# Substitutions in a minibinder against the Wphvirus ssDNA binding protein

This site on the ssDNA binding protein from Wphvirus is made mostly of β-strands, with many acidic side chains and a few hydrophobic ones. A binder has to cover that surface even though carboxylates are costly to take out of water.

Target sequence: MLQIVDNENNEGTLTITDAGDRLKFKVSDNNTDEQYSIKLGYKKLKKLSDKLTAFLNADESDIEDGTSIIIEKKTKFLEVEISYVDLGFVVGTMDGSRQGDWEVLTVQHHHIESIVKEIDDKLISLEEDLLNV

Starting design, a helical minibinder of 64 residues: METVRQQAYRLLKRLKRQAKAGADADDVRRQFDDFIRRVSGDADEGFLAYIRRLFLELVMAYYQ

This is the structural model for those sequences.
């Protein structure tokens, strides 16, 4: 389990928990306990990890503000707004093909490193299960 | 000191709370527009476009 608390800016919390063959990403408001969550399996976890790792390795000049990493499922989405300063980490609902309500926290570059590690640890575990080890 | 990014996300969450409490949509929109006007000379256009999208998602969720 990984938990990131943003008490300074948006007063939100990101919680990443094990959910069987998936990871659950929950973003909650610290003041109201309102929250949204999404469970990601191997394919979407790999996509998210690859994109976040690419961001971590990118030159500042190659990062355009307002760019997002978006993972959409049928009823939920996860979005990371990319910047060299702060990042927005969003989980919300889908209304058809349109994004709906959401919850957000601000995270920093070093938080993205921790998130990628959490995802990669899960990916390793899932890959070991595929090999029946 | 609080950055424009920090101010924007805090504002959006405050406006969500107001919308859930039944605030007038015009008042919520005015507060958002006032913020955008205050920061538009200093903030990156890409970030502002992103914040406008998050605001529109809020409006659609609570006022449609």
């Amino acid at each position: 389990m990984l938990q990131i608390v943003d008490n300074e800016n948006n007063e939100g919390t990101l919680t990443i928990t094990d959910a069987g063959d998936r990871l659950k990403f929950k973003v909650s408001d610290n003041n109201t306990d309102e929250q949204y969550s999404i469970k990601l399996g191997y394919k979407k976890l790999k996509k998210l990890s690859d994109k976040l790792t690419a961001f971590l390795n990118a030159d500042e000049s190659d990062i355009e503000d307002g760019t997002s990493i978006i993972i959409e499922k049928k009823t939920k989405f996860l979005e990371v707004e990319i910047s060299y300063v702060d990042l927005g980490f969003v989980v919300g609902t889908m209304d058809g093909s349109r994004q709906g309500d959401w919850e957000v926290l601000t995270v920093q570059h070093h938080h993205i490193e921790s998130i990628v590690k959490e995802i990669d640890d899960k990916l390793i575990s899932l890959e070991e299960d595929l090999l029946n080890v | 000191m609080e950055t424009v990014r920090q101010q924007a996300y805090r504002l959006l969450k405050r406006l969500k709370r107001q919308a859930k409490a039944g605030a007038d949509a015009d008042d919520v929109r005015r507060q958002f527009d006032d913020f955008i006007r205050r920061v538009s000379g200093d903030a990156d256009e890409g970030f502002l476009a992103y914040i406008r999208r998050l605001f529109l998602e809020l409006v659609m969720a609570y006022y449609q």

All structures and effects on binding are computed predictions, not measurements. Each round makes substitutions in the template, the best binder so far.

## 1. K16H and F47M

Binder K16, in helix 1, forms salt bridges with target D101 and E103, lies against W102 and hydrogen-bonds to its backbone. F47, in helix 3, rests on target E81.

The predicted effect on binding is strongly negative, and the template stays. No reliable complex emerges. A plausible cause is that histidine, shorter and mostly uncharged, cannot replace lysine between two acids.

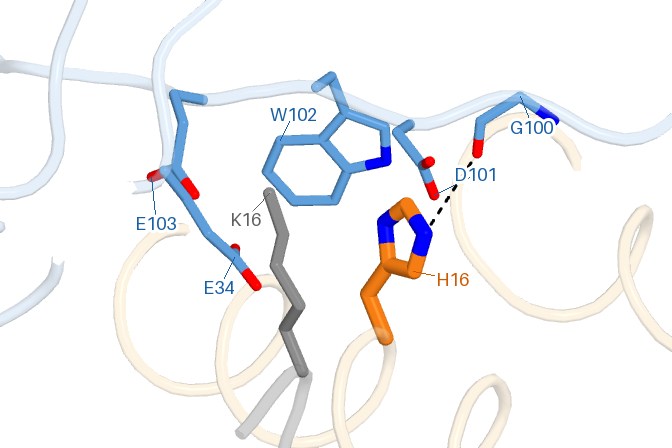
K16H near target D101, W102 and E103, with the old side chain gray, the new one orange and target residues blue. Each close-up shows one of several predicted models, with close polar atoms joined by dashes; a bond that most other predictions lack is treated as absent in the text.

## 2. D44S and F47M

Binder loop residue D44 sits against target D65, a like charge, while F47 contacts target E81.

The change is predicted to help binding greatly, and both substitutions enter the template. S44 hydrogen-bonds to target D65, M47 only grazes the surface, and binder T3 gains a hydrogen bond to target D86. Relief of charge repulsion is the likeliest reason, since F47M also appears in the poor variant of round 1, though D44S is not tested alone.

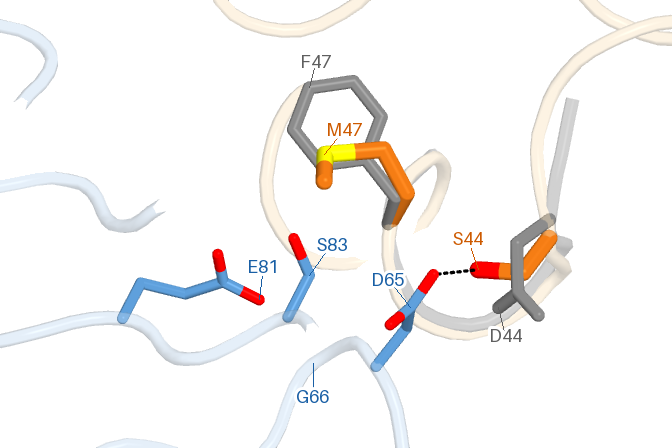
D44S and F47M with target D65, G66, E81 and S83.

## 3. L12Y and R53V

Binder L12, in helix 1, touches target W102. R53, in helix 3, pairs with target E79 and hydrogen-bonds to Q99.

Under this variant, interaction is expected to be strongly disfavoured, so neither substitution is kept. The binder cannot be placed with confidence. Valine cannot form the salt bridge and tyrosine may crowd the tryptophan, so either could be responsible.

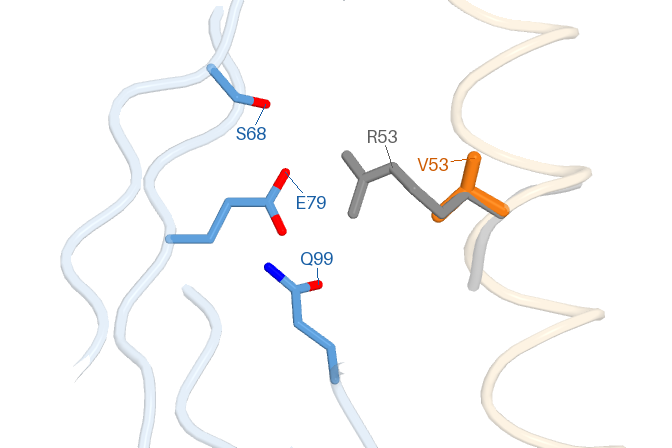
R53V, with the variant laid onto the template's pose, near target S68, E79 and Q99.

## 4. E2D and Y9I

Binder E2, in the N-terminal loop, brushes target N9. Y9, in helix 1, covers target N10, G88, V104 and L105.

The computed effect on binding is strongly negative, and the template is unchanged. D2 makes no stable contact, and I9 reaches only target N10 and V104. The smaller, branched side chain probably cannot cover the patch as a ring does.

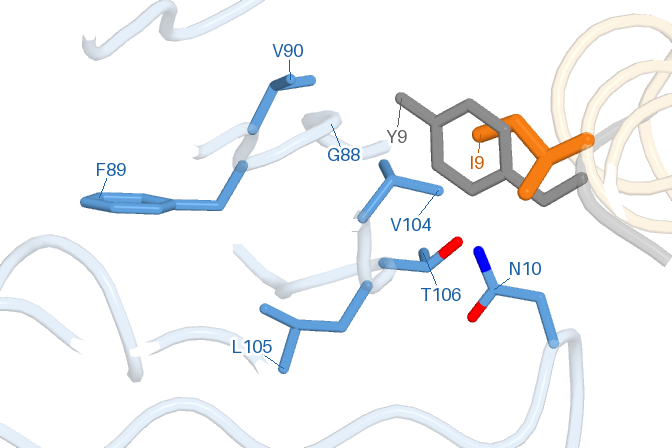
Y9I with target N10, G88, V104 and L105.

## 5. K16H and E57F

Binder K16 bridges target D101 and E103 and bonds to the W102 backbone. E57, in helix 3, lies against target Q99 and W102.

The change hurts predicted binding and is dropped. H16 touches target W102 and hydrogen-bonds to D101, but the salt bridges and backbone bond are gone. F57 merely skims target R98. The lost positive charge is a likely cause, although lost packing at position 57 may contribute.

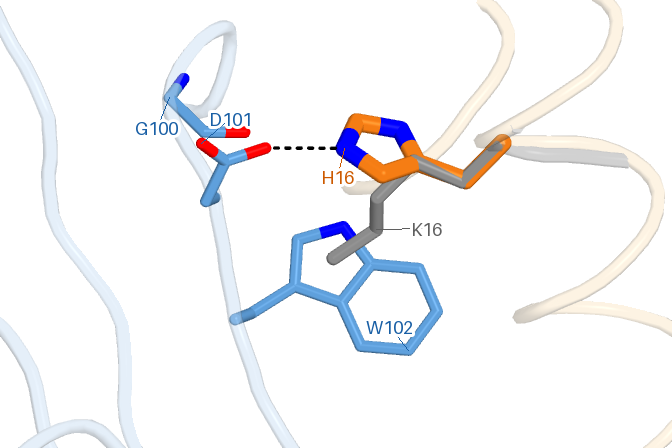
K16H, with the old binder laid onto the new pose, beside target G100, D101 and W102.

## 6. L54I and L58N

Both helix 3 leucines press against target W102, and L54 also makes a backbone hydrogen bond with it.

Interaction is predicted to be strongly disfavoured, and the template stands. The pose shifts: I54 still touches target W102 but lacks the hydrogen bond, while N58 turns to target D101 and the G100 backbone. Thinner hydrophobic cover around the tryptophan may explain the loss.

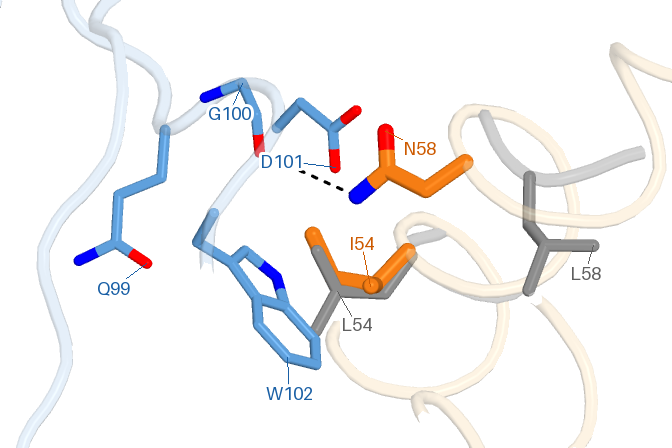
L54I and L58N, with the old binder laid onto the new pose, near target G100, D101 and W102.

## 7. R10L and K16W

In helix 1, binder R10 lightly contacts target N9 and N10, while K16 engages target D101, W102 and E103.

The modelled effect on binding is negative, and the pair is set aside. L10 remains peripheral. W16 lies against target D101 and W102 without lysine's salt bridges or hydrogen bond, which suggests that bulk does not make up for charge here.

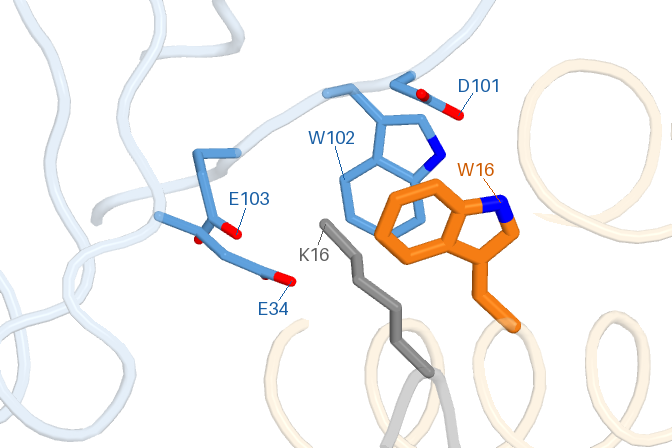
K16W with target E34, D101, W102 and E103.

## 8. T3R and L54W

Binder loop residue T3 hydrogen-bonds to target D86, and L54 sits against target W102.

The change is expected to hurt binding severely and is not retained. No dependable pose is found, so contacts cannot explain the result. Tryptophan may simply be too large for the space that leucine fills.

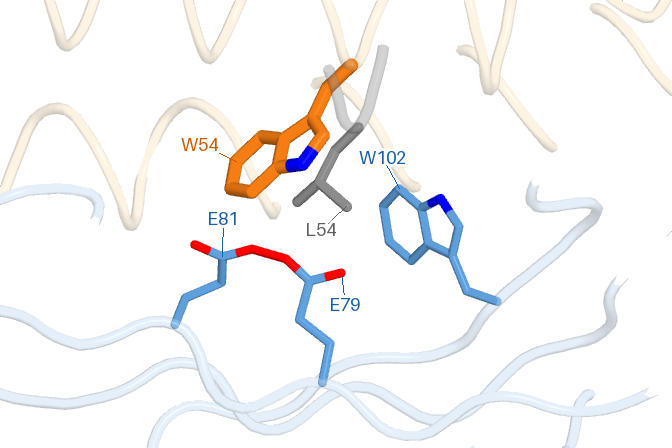
L54W with target E79, E81 and W102.

## 9. G46R and L58P

In helix 3, binder G46 scarcely reaches target D65 and G66, while L58 contacts target W102.

Under this variant, predicted interaction is strongly disfavoured, and the template remains. R46 gains a salt bridge to target E64, and P58 still touches W102, so these contacts do not account for the loss. Proline lacks a backbone NH and probably destabilises the helix.

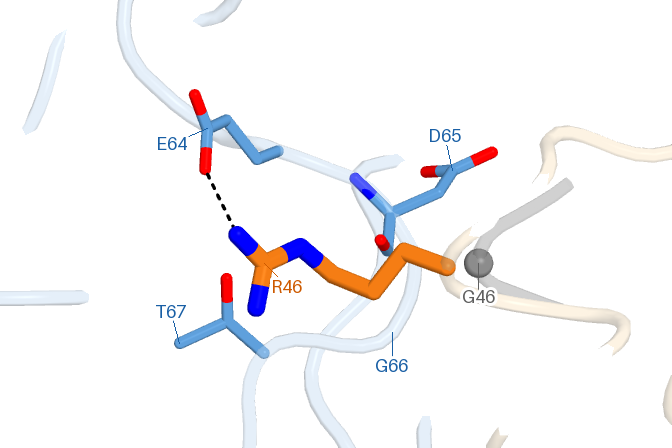
G46R with target E64, D65, G66 and T67.

## 10. Y9F and Y62E

Binder Y9 spans target N10, G88, V104 and L105. Y62, late in helix 3, touches and hydrogen-bonds to target D101.

The predicted effect on binding is about neutral, and the template keeps both tyrosines. F9 holds target G88, V104 and L105, whereas E62 has no lasting contact. The ring at position 9 appears to matter more than its hydroxyl, and the Y62 contact seems dispensable.

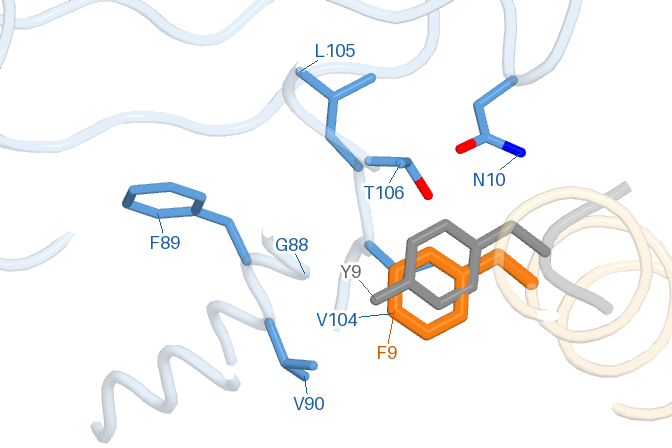
Y9F with target N10, G88, V104 and L105.

## 11. R5I and M60W

Binder R5, in helix 1, forms salt bridges with target E81 and D86, hydrogen-bonds to their backbones and to S83, and lies along L87, G88 and T106. M60, in helix 3, grazes target R98.

The change greatly hurts modelled binding and is discarded. I5 retains only a faint contact with target E81, while W60 settles against R98. That added packing probably cannot repay the loss of arginine's polar network.

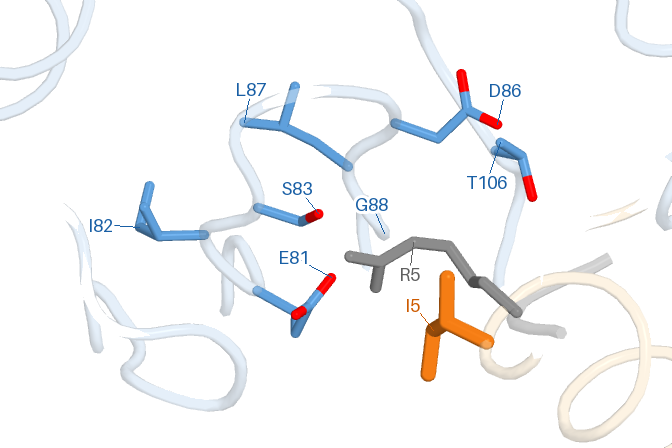
R5I with target E81, S83, D86 and T106.

## 12. Y9L and E57Q

Binder Y9 covers the target patch around G88 and V104, and E57 rests on target Q99 and W102.

Interaction is computed to be strongly disfavoured, leaving the template as it is. L9 touches only target V104. Q57 preserves the earlier packing and adds a hydrogen bond to target Q99, so the missing ring is the likelier cause.

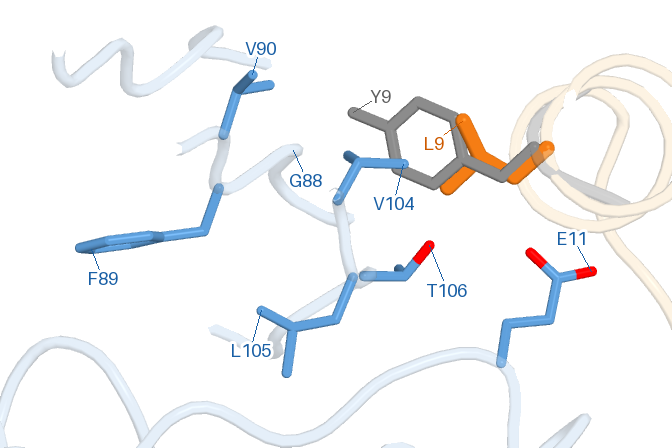
Y9L with target G88, V104, L105 and T106.

## 13. Q6N and Y9L

Binder Q6, in helix 1, contacts target N9 and T106 and makes a backbone hydrogen bond with N10. One turn along, Y9 covers target N10, G88, V104 and L105.

The expected effect on binding is strongly negative, and neither substitution carries forward. N6 hydrogen-bonds to target N9, D86 and T106, but L9 misses target G88 and L105. The new polar contacts apparently do not offset the lost aromatic packing.

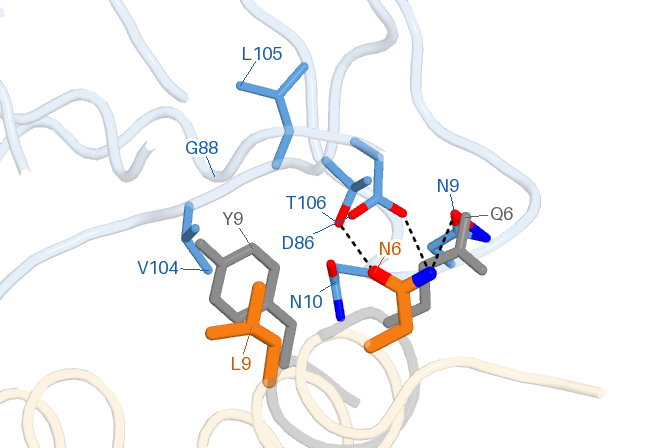
Q6N and Y9L with target N9, N10, D86, V104 and T106.

## 14. R5K and Y9I

Binder R5 engages target E81, S83 and D86, beside the target patch under Y9.

The change is predicted to hurt binding greatly, and the template holds. K5 keeps both salt bridges but loses target L87, G88 and the E81 backbone bond. I9 again reaches only target N10 and V104. Ring loss could explain the result, so lysine's own cost is unresolved.

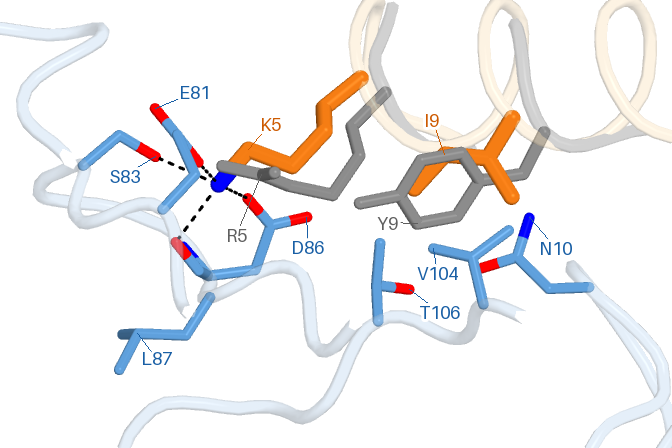
R5K and Y9I with target N10, E81, S83, D86 and V104.

## 15. Q6R and E57S

Binder Q6 contacts target N9, N10 and T106, while E57 lies against target Q99 and W102.

Under this variant, interaction is predicted to be favoured, and both substitutions join the template. R6 forms salt bridges with target D6 and E8 and stays against T106, while S57 makes only light contact. The new charge pairs probably help, as may removing an acid near an acidic target, but the two effects are not separated.

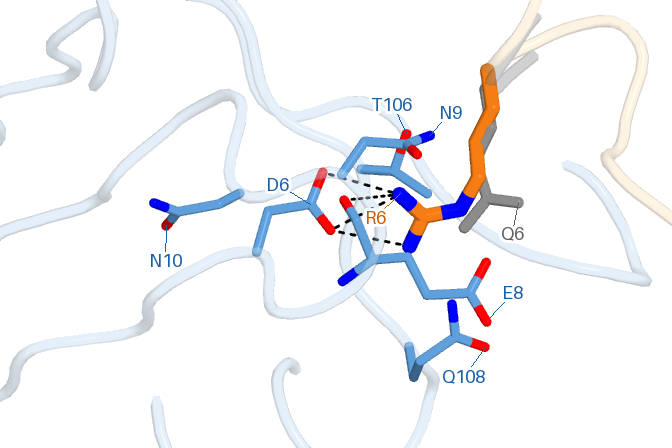
Q6R with target D6, E8, N9 and T106.

## 16. K16F and L58K

In the updated template, K16 pairs with target D101 and E103 and bonds to the W102 backbone. Binder L58 rests against the same tryptophan.

The computed effect on binding is strongly negative, and the pair is rejected. No trustworthy pose results. Phenylalanine cannot form the salt bridges, and lysine brings charge to a hydrophobic contact, so both may contribute.

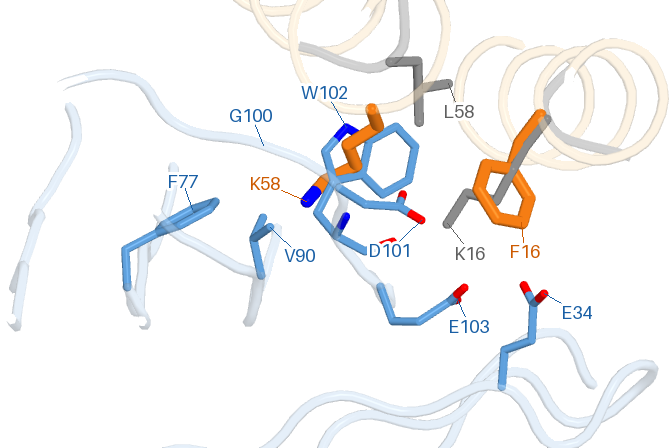
K16F and L58K, with the variant laid onto the template's pose, near target D101, W102 and E103.

## What the predictions favour

The best design of the series is the round 15 variant, which carries Q6R, D44S, F47M and E57S. Its predicted binding is far better than that of the starting design, and its interface is modelled with confidence.

Final sequence: METVRRQAYRLLKRLKRQAKAGADADDVRRQFDDFIRRVSGDASEGMLAYIRRLFLSLVMAYYQ

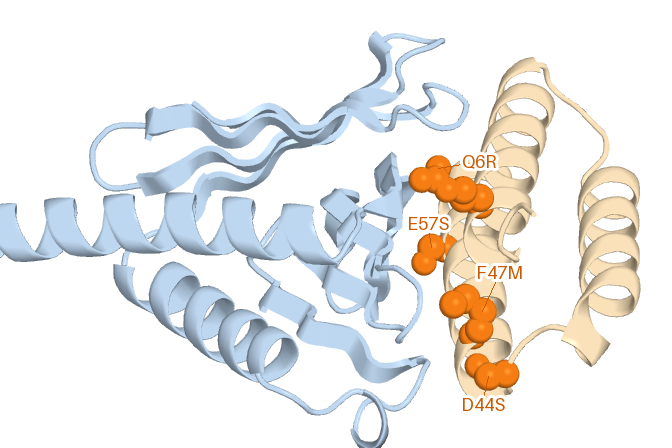
The final complex, with the target pale blue, the binder pale orange and side chains that differ from the start as orange spheres.

Because substitutions come in pairs, preferences at single positions are inferences. The predictions favour a positively charged helix 1 that meets the target's acids: R5 with target E81 and D86, R6 with D6 and E8, and K16 with D101 and E103. Binder K13 and K20 also form salt bridges but are never varied. Position 9 calls for an aromatic ring, tyrosine or phenylalanine, over target V104 and L105. Leucines at binder positions 12, 54 and 58 suit target W102, and a small, neutral polar residue at 44 suits target D65. Binder positions 47, 57 and 62 appear more tolerant.

The predictions argue against an acid facing target D65, an uncharged residue at binder position 5 or 16, and an aliphatic one at 9. They also disfavour bulkier or polar replacements for the leucines around target W102, and proline within helix 3.